# Fitting a minibinder to ribonuclease VapC

The starting design is a helical minibinder of 74 residues, modelled against the bacterial ribonuclease VapC. Its helix 3 lies across a largely helical patch of the target, with helices 1 and 4 making further contacts.

Target sequence: MIVVDTSVWIDVLNGTPAPQAQRCVELIRSGEPVALTDVILTEVLQGLRSDREAALVERHLRAFPILRLQDLDDFVLSARLYRAARRAGVTIRKTLDCLIAAPCVRTGAPLLHADEDFDRLASCTPLRIWTG

Starting design: RMADVLDRLEALLDDPDATAAEFEATLREGLDIKRNSNVPGKEQVFLLLALATLSQRSPDHAAVYKRNADGFEQ

Predicted structure:
Amino acid sequence: MIVVDTSVWIDVLNGTPAPQAQRCVELIRSGEPVALTDVILTEVLQGLRSDREAALVERHLRAFPILRLQDLDDFVLSARLYRAARRAGVTIRKTLDCLIAAPCVRTGAPLLHADEDFDRLASCTPLRIWTG
Amino acid sequence: RMADVLDRLEALLDDPDATAAEFEATLREGLDIKRNSNVPGKEQVFLLLALATLSQRSPDHAAVYKRNADGFEQ
Repeated sequence: MIVVDTSVWIDVLNGTPAPQAQRCVELIRSGEPVALTDVILTEVLQGLRSDREAALVERHLRAFPILRLQDLDDFVLSARLYRAARRAGVTIRKTLDCLIAAPCVRTGAPLLHADEDFDRLASCTPLRIWTG
Repeated sequence: RMADVLDRLEALLDDPDATAAEFEATLREGLDIKRNSNVPGKEQVFLLLALATLSQRSPDHAAVYKRNADGFEQ
């Protein structure tokens, strides 16, 4: 199971030939288990301009496994990941990044992303980055 | 032309009684257009997503997915 982050999904949905979007398309085509998180779903949908497009995109994203923030333990884990990054001198610019990372850490699922903040987070946490 | 195929795939997504044969016929038309013309990348992605979404419906739909997955390579 490979979790695909918001910016990669946006590039995929726009047909943008960014390297990580191309990797995601190849994973989907080959039948590899691509997933997202509940927070990622929200971030993708909130950026769409029309209700019709949002409904279409939501229908397609629901075809993939969606990792959920589970119980309060995942929220506590997210806070722990944030504090671990701060102790290591890593600045997390978006607080939602740790909420995305927590289900990935809990399940061991690697993250496919295009945001160097996740690489930095992985350097000081159990977060795994998908590299192929 | 690809827009018409995507509209029909969207209608199949909305129809719980749509058959795997209807899905395959419409998808193969889209793949033929993709092979024979310059289809915008966004339309190619939505074709792939429709394939992935409809493949979840039944074993017969999943078989359509397996038979046609290679057609998305450029």

On helix 3, binder Val45, Phe46, Leu48 and Leu49 cover a mostly nonpolar surface that includes target Val12, Ile28, Leu56, Val57, His60 and Phe64. On helix 1, binder Glu10 and Asp14 form salt bridges with target Arg52 and Arg59, respectively, while helix 4 sits by target Ile28 and Arg29. All structures and binding effects here are computed rather than measured, and may be mistaken.

## The face of helix 3

Binder Phe46 rests against target Leu56, Val57 and His60. What happens when F46L trades its ring for a smaller hydrophobic group?

Predicted affinity falls, so the start remains the working design. The variant has no reliable placement on the target, which leaves the cause uncertain, but leucine may cover too little of this surface.

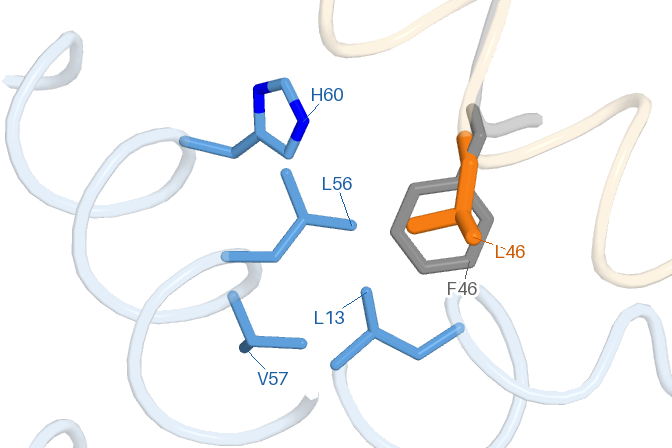
F46L is shown with the old side chain in gray, the new one in orange, and target Leu13, Leu56, Val57 and His60 in blue. These views use one predicted model apiece and draw its polar contacts as dashes; the text goes by what most predictions agree on, which may be fewer bonds.

Binder Thr53 hydrogen-bonds to target His60 and touches target Ala63. How does T53W fare?

This variant is inferior by the score and is dropped. Its bound position is unclear. Tryptophan lacks threonine's hydroxyl and may be too bulky for such a close approach.

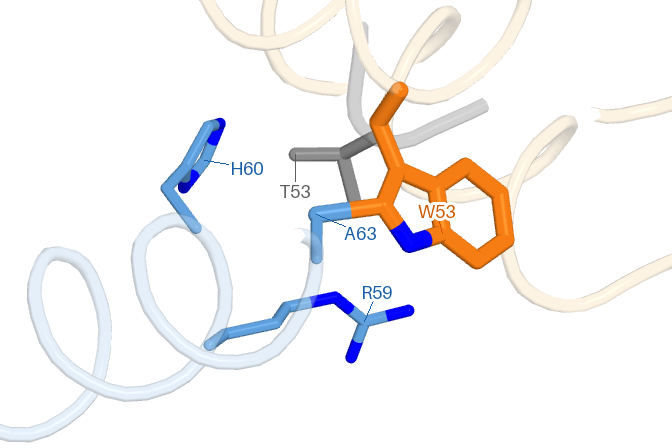
T53W is shown beside target Arg59, His60 and Ala63.

Binder Ala50 only grazes target His60. What does adding a hydroxyl through A50S do?

Computed binding goes up sharply, and A50S enters the working design. Ser50 makes the same faint contact, so the contacts do not explain the gain. A small polar group may simply suit the surroundings of the target histidine.

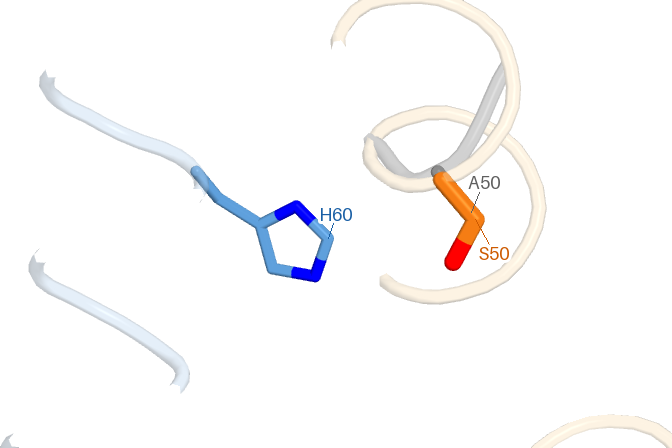
A50S is shown next to target His60.

Binder Ala52 has no lasting contact with the target. What follows from A52H?

Predicted affinity rises greatly, and the working design now carries A50S+A52H. His52 lies against target Ile28, Ala63 and Phe64. Its added reach probably lets it cover a nonpolar patch that alanine leaves open.

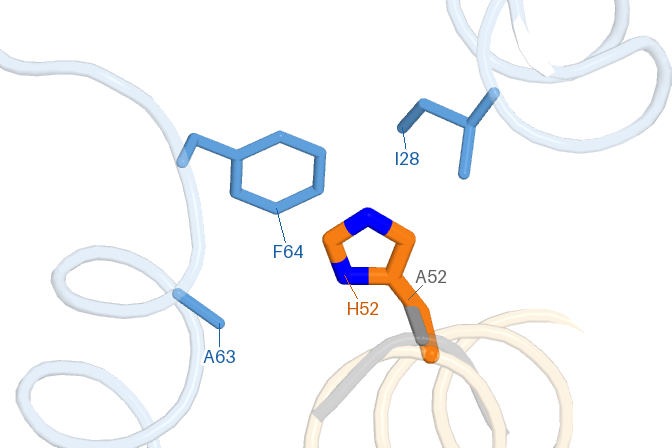
A52H is shown with target Ile28, Ala63 and Phe64.

## The C-terminal loop and the flanks of helix 3

Binder Glu73, in the terminal loop, brushes target Arg29. Does removing its charge with E73A matter?

Computed binding is about the same, and the mutation is set aside. Ala73 also just brushes the arginine, which suggests that the glutamate's charge contributes little here.

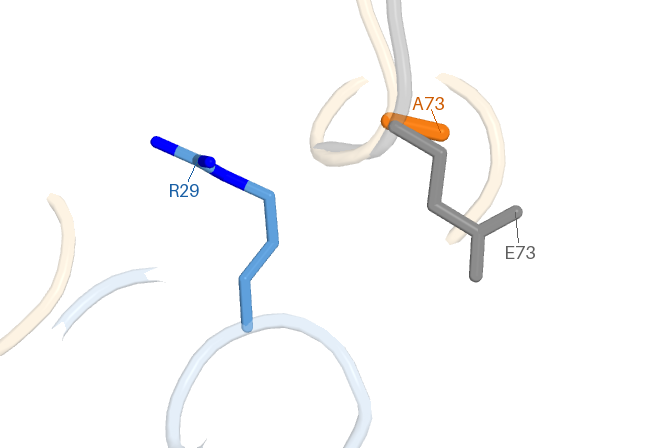
E73A is shown near target Arg29.

Binder His52 covers target Ile28, Ala63 and Phe64. How does the long, charged side chain of H52R compare?

The two are roughly level by the score, and histidine stays. The binder's new arginine meets target Phe64 and hydrogen-bonds to the backbone of target Ala63, perhaps making up for the packing it gives up.

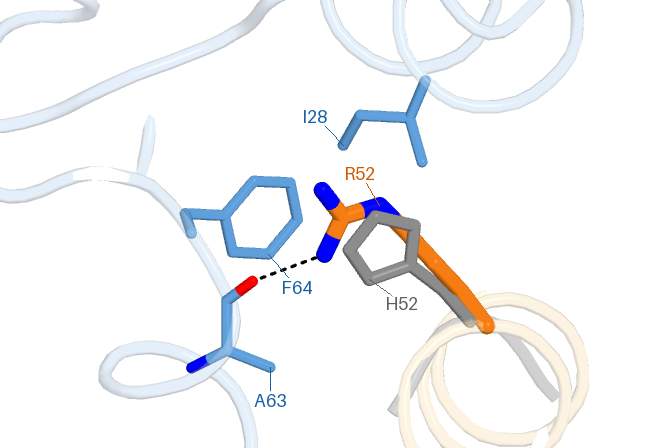
The binder's H52R is shown with target Ile28, Ala63 and Phe64.

Binder Lys42 touches target Asn14 and forms a salt bridge with target Glu53. What is the effect of K42Y?

Predicted affinity hardly moves, so lysine is retained. Tyr42 loses the bridge and only skims target Leu13, Asn14 and Gly15. Elsewhere, binder Tyr65 gains a hydrogen bond to the backbone of target Ile28, and binder Glu73 pairs with target Arg29. Either these offset the loss or the original bridge is worth little.

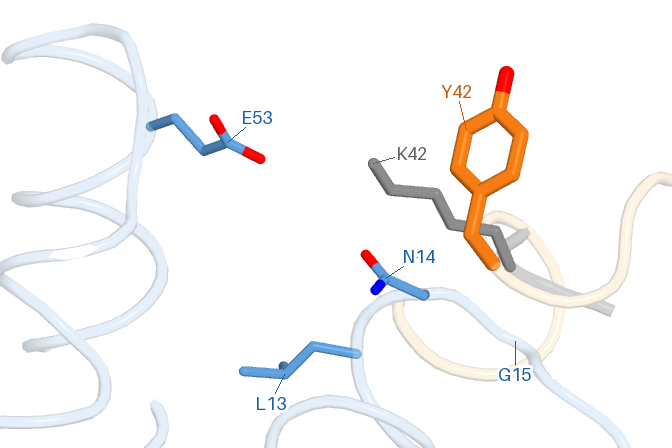
K42Y is shown with target Leu13, Asn14, Gly15 and Glu53.

What if H52F puts a nonpolar ring where binder His52 meets target Ile28, Ala63 and Phe64?

The variant is about as likely to bind, by the model, and is not adopted. Phe52 touches the same residues. Since histidine, arginine and phenylalanine perform alike, reaching this patch seems to matter more than a particular polar group.

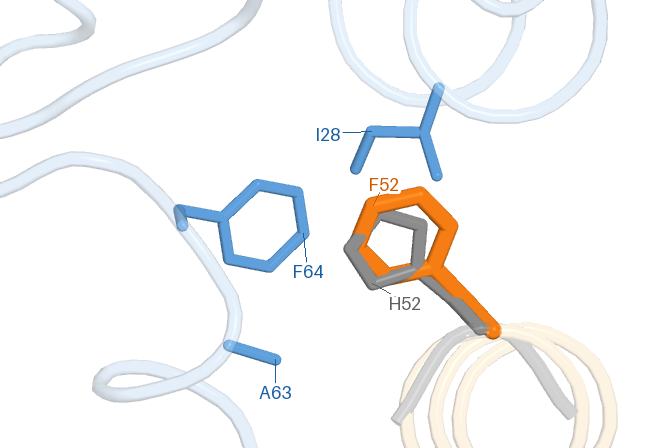
H52F is shown against target Ile28, Ala63 and Phe64.

K42Y+H52I replaces both the binder lysine at target Asn14 and Glu53 and the binder histidine at target Ile28, Ala63 and Phe64. How does the pair do?

Computed binding goes down steeply, and neither mutation is kept. There is no dependable bound structure to inspect. K42Y alone is neutral, so suspicion falls on Ile52 or on the combination. Isoleucine branches close to the backbone and may lack the reach or shape this patch needs.

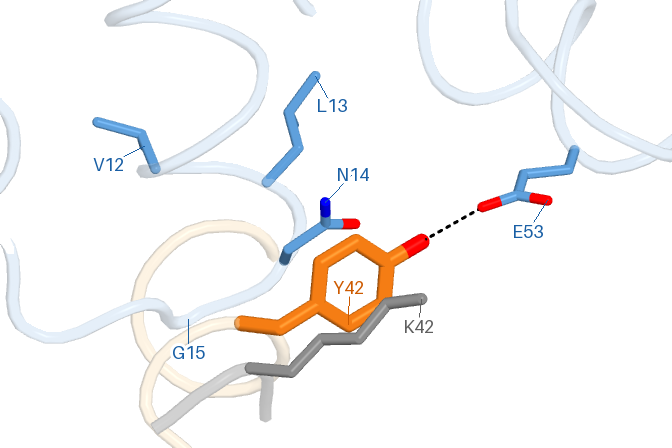
K42Y is shown among target Val12, Leu13, Asn14, Gly15 and Glu53.

## Around target His60

Binder Lys42 contacts target Asn14 and Glu53, while binder Ser50 sits at the fringe of target His60. What does K42S+S50Y bring?

The variant is less likely to bind, by the model, and is discarded. Ser42 keeps the asparagine contact without the salt bridge, Tyr50 presses against the histidine, and binder Tyr65 gains a hydrogen bond to the backbone of target Ile28. This variant alone cannot separate the cost of lost charge from that of added bulk.

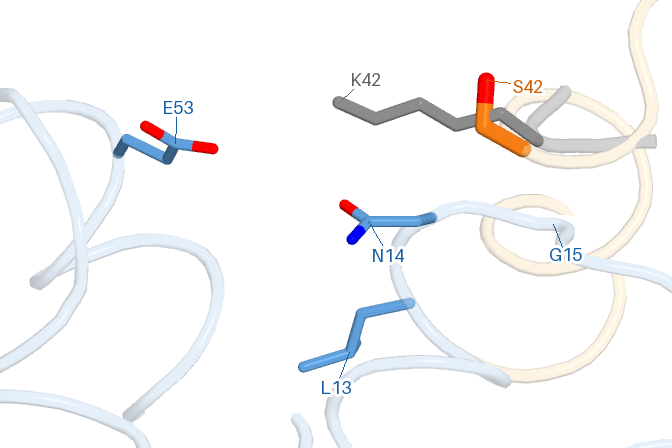
K42S is shown with target Leu13, Asn14, Gly15 and Glu53.

In the working design, binder Phe46 nestles among target Leu13, Leu56, Val57 and His60, and binder Ser50 lightly touches that histidine. What happens when F46M+S50Y moves the aromatic ring one helical turn along?

Predicted affinity falls, leaving the working design as it is. Tyr50 leans on target Leu56 and His60, but Met46 scarcely reaches them, and binder Leu49 loses its backbone hydrogen bond to target His60. A ring at position 50 apparently cannot stand in for one at 46, though either mutation could be responsible.

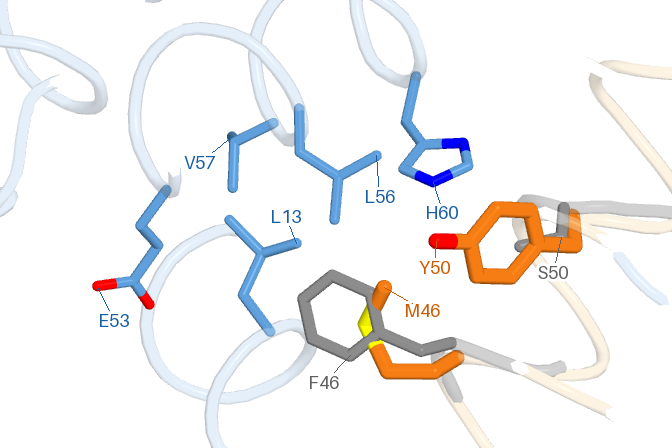
F46M+S50Y is shown with target Leu13, Glu53, Leu56, Val57 and His60.

Binder Phe46 occupies that same hydrophobic site, and binder Phe72 meets target Arg29 through packing and a backbone hydrogen bond. How does F46T+F72D compare?

It is far inferior by the score and is not carried forward. Neither new residue holds a contact with the target. Binder Glu10 leaves target Leu56 and binder Lys42 loses its bridge to target Glu53, although binder His52 gains a hydrogen bond to the backbone of target Ala63. Lost aromatic packing is the likely cause, with each ring's share unknown.

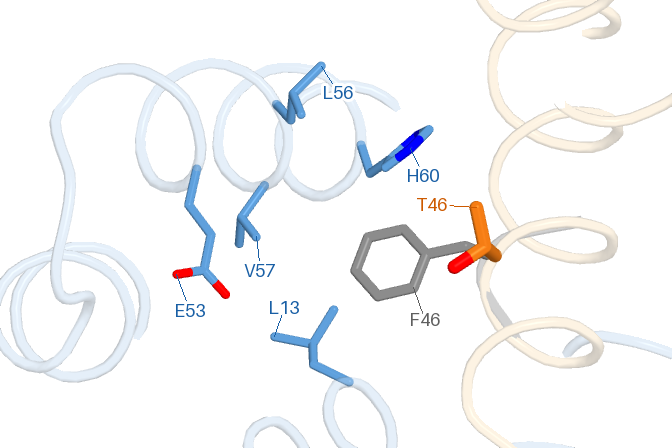
F46T is shown with target Leu13, Glu53, Leu56, Val57 and His60.

## The loops, the rim and helix 4

Binder Ser37 lies in a loop with no stable hold on the target. What does S37G change?

Computed binding stays about level, and serine remains. Gly37 also makes no lasting contact. Binder Tyr65 gains hydrogen bonds to the backbone of target Ile28 and Arg29, with no evident benefit.

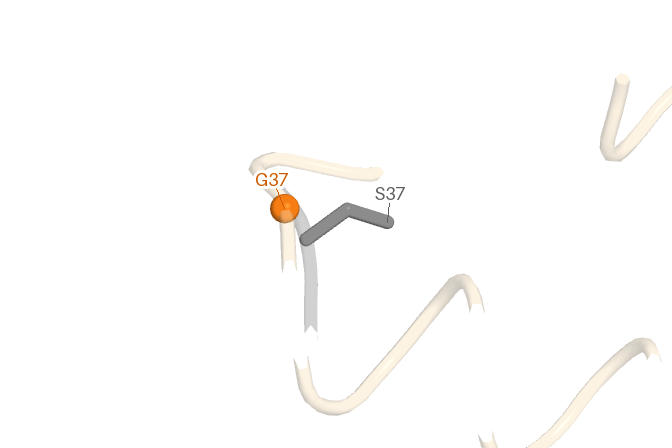
S37G is shown with no target residue near enough to draw.

What does K42S do on its own, replacing the binder lysine that meets target Asn14 and Glu53?

Predicted affinity is essentially unchanged, and the working design keeps lysine. Ser42 still touches target Asn14, and binder Tyr65 again bonds to the backbone of target Ile28 and Arg29. The salt bridge looks dispensable, which points to Tyr50 as the likely burden in K42S+S50Y.

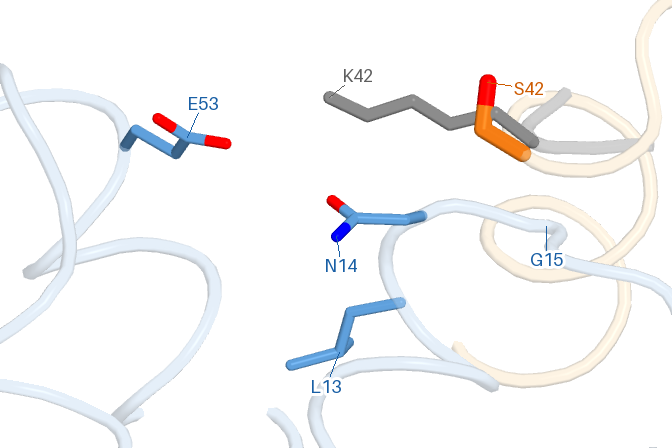
K42S is shown beside target Leu13, Asn14, Gly15 and Glu53.

In the working design, binder Tyr65 has only a glancing contact with target Ile28, as does binder Glu73 with target Arg29. What comes of Y65F+E73A?

The variant is superior by the score, and both mutations join the working design. Phe65 settles against target Arg29 and Gly31, Ala73 rests on that arginine, and binder Asp70 forms a salt bridge with it. E73A alone is neutral, so the gain probably comes from Y65F or from the pairing. Losing the hydroxyl may let helix 4 fit more snugly.

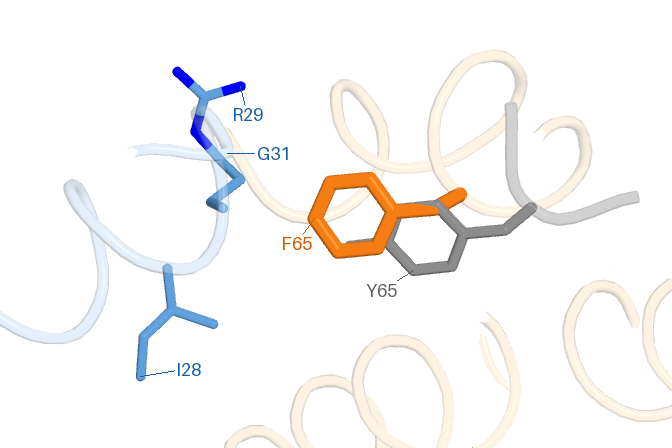
Y65F is shown with target Ile28, Arg29 and Gly31.

Binder Phe65 now lies on target Arg29 and Gly31. What is the result of F65L?

Computed binding goes down, so phenylalanine stays. Leu65 keeps no hold on the target, and binder Asp70 and Ala73 lose their interactions with target Arg29. Binder Gln56 gains packing and a hydrogen bond at target Ala63, seemingly too little to compensate. The ring's reach probably helps seat helix 4.

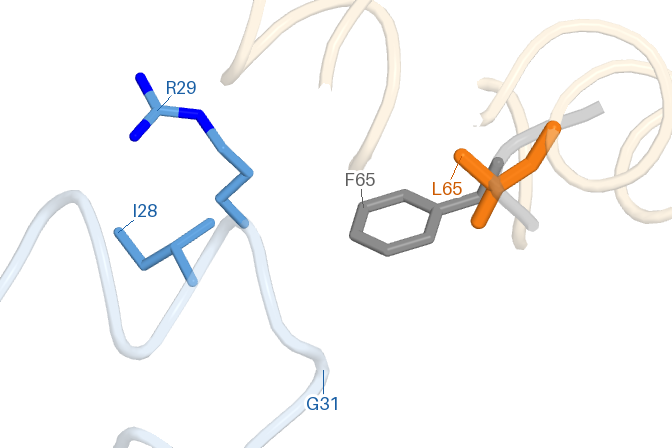
F65L is shown with target Ile28, Arg29 and Gly31.

Binder Arg1, at the N-terminus, makes no persistent target contact. Does R1G have an effect?

The variant is about equally likely to bind, by the model, and is not taken up. Gly1 is likewise away from the target, which probably explains the indifference.

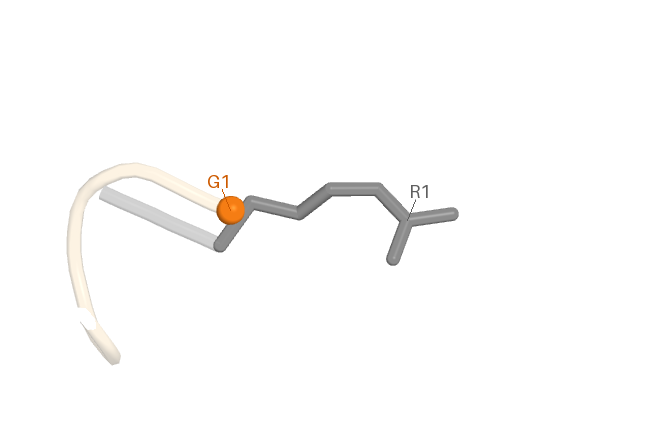
R1G is shown with no target residue close enough to include.

## The whole interface

The best design overall carries A50S+A52H+Y65F+E73A. It is far superior to the start by the score, and its interface is predicted with confidence.

Final design: RMADVLDRLEALLDDPDATAAEFEATLREGLDIKRNSNVPGKEQVFLLLSLHTLSQRSPDHAAVFKRNADGFAQ

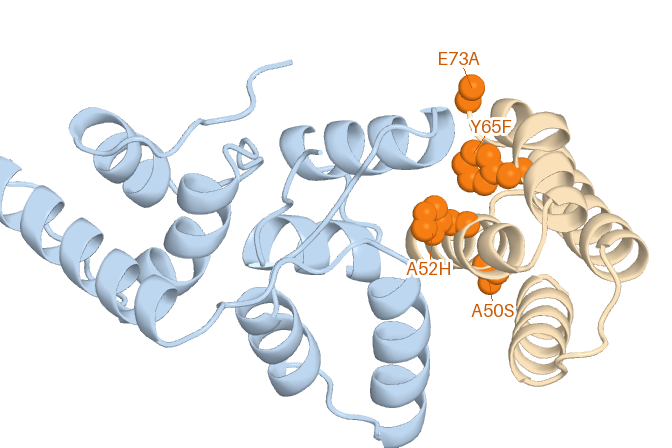
The final complex is shown with the target in pale blue, the binder in pale orange, and side chains that differ from the start as orange spheres.

The predictions favor a hydrophobic face on binder helix 3, with an aromatic Phe46 alongside Val45, Leu48 and Leu49. Near target His60 they favor small hydroxyl side chains, binder Ser50 and Thr53. Binder position 52 needs to reach target Ala63 and Phe64, which histidine, phenylalanine and arginine do about equally well.

Around this core, the favored design sets acids against target arginines: binder Asp7 and Glu10 at target Arg52, binder Asp14 at target Arg59, and binder Asp70 at target Arg29. Binder Phe65, Ala69, Phe72 and Ala73 also gather around target Arg29. Binder positions 1, 37 and 42 tolerate the single mutations tried.

The predictions argue against leucine at binder position 46 or 65, tryptophan at 53, and alanine at 50 or 52. With less certainty, because the evidence comes from paired mutations, they also disfavor tyrosine at 50, isoleucine at 52, methionine or threonine at 46, and aspartate at 72.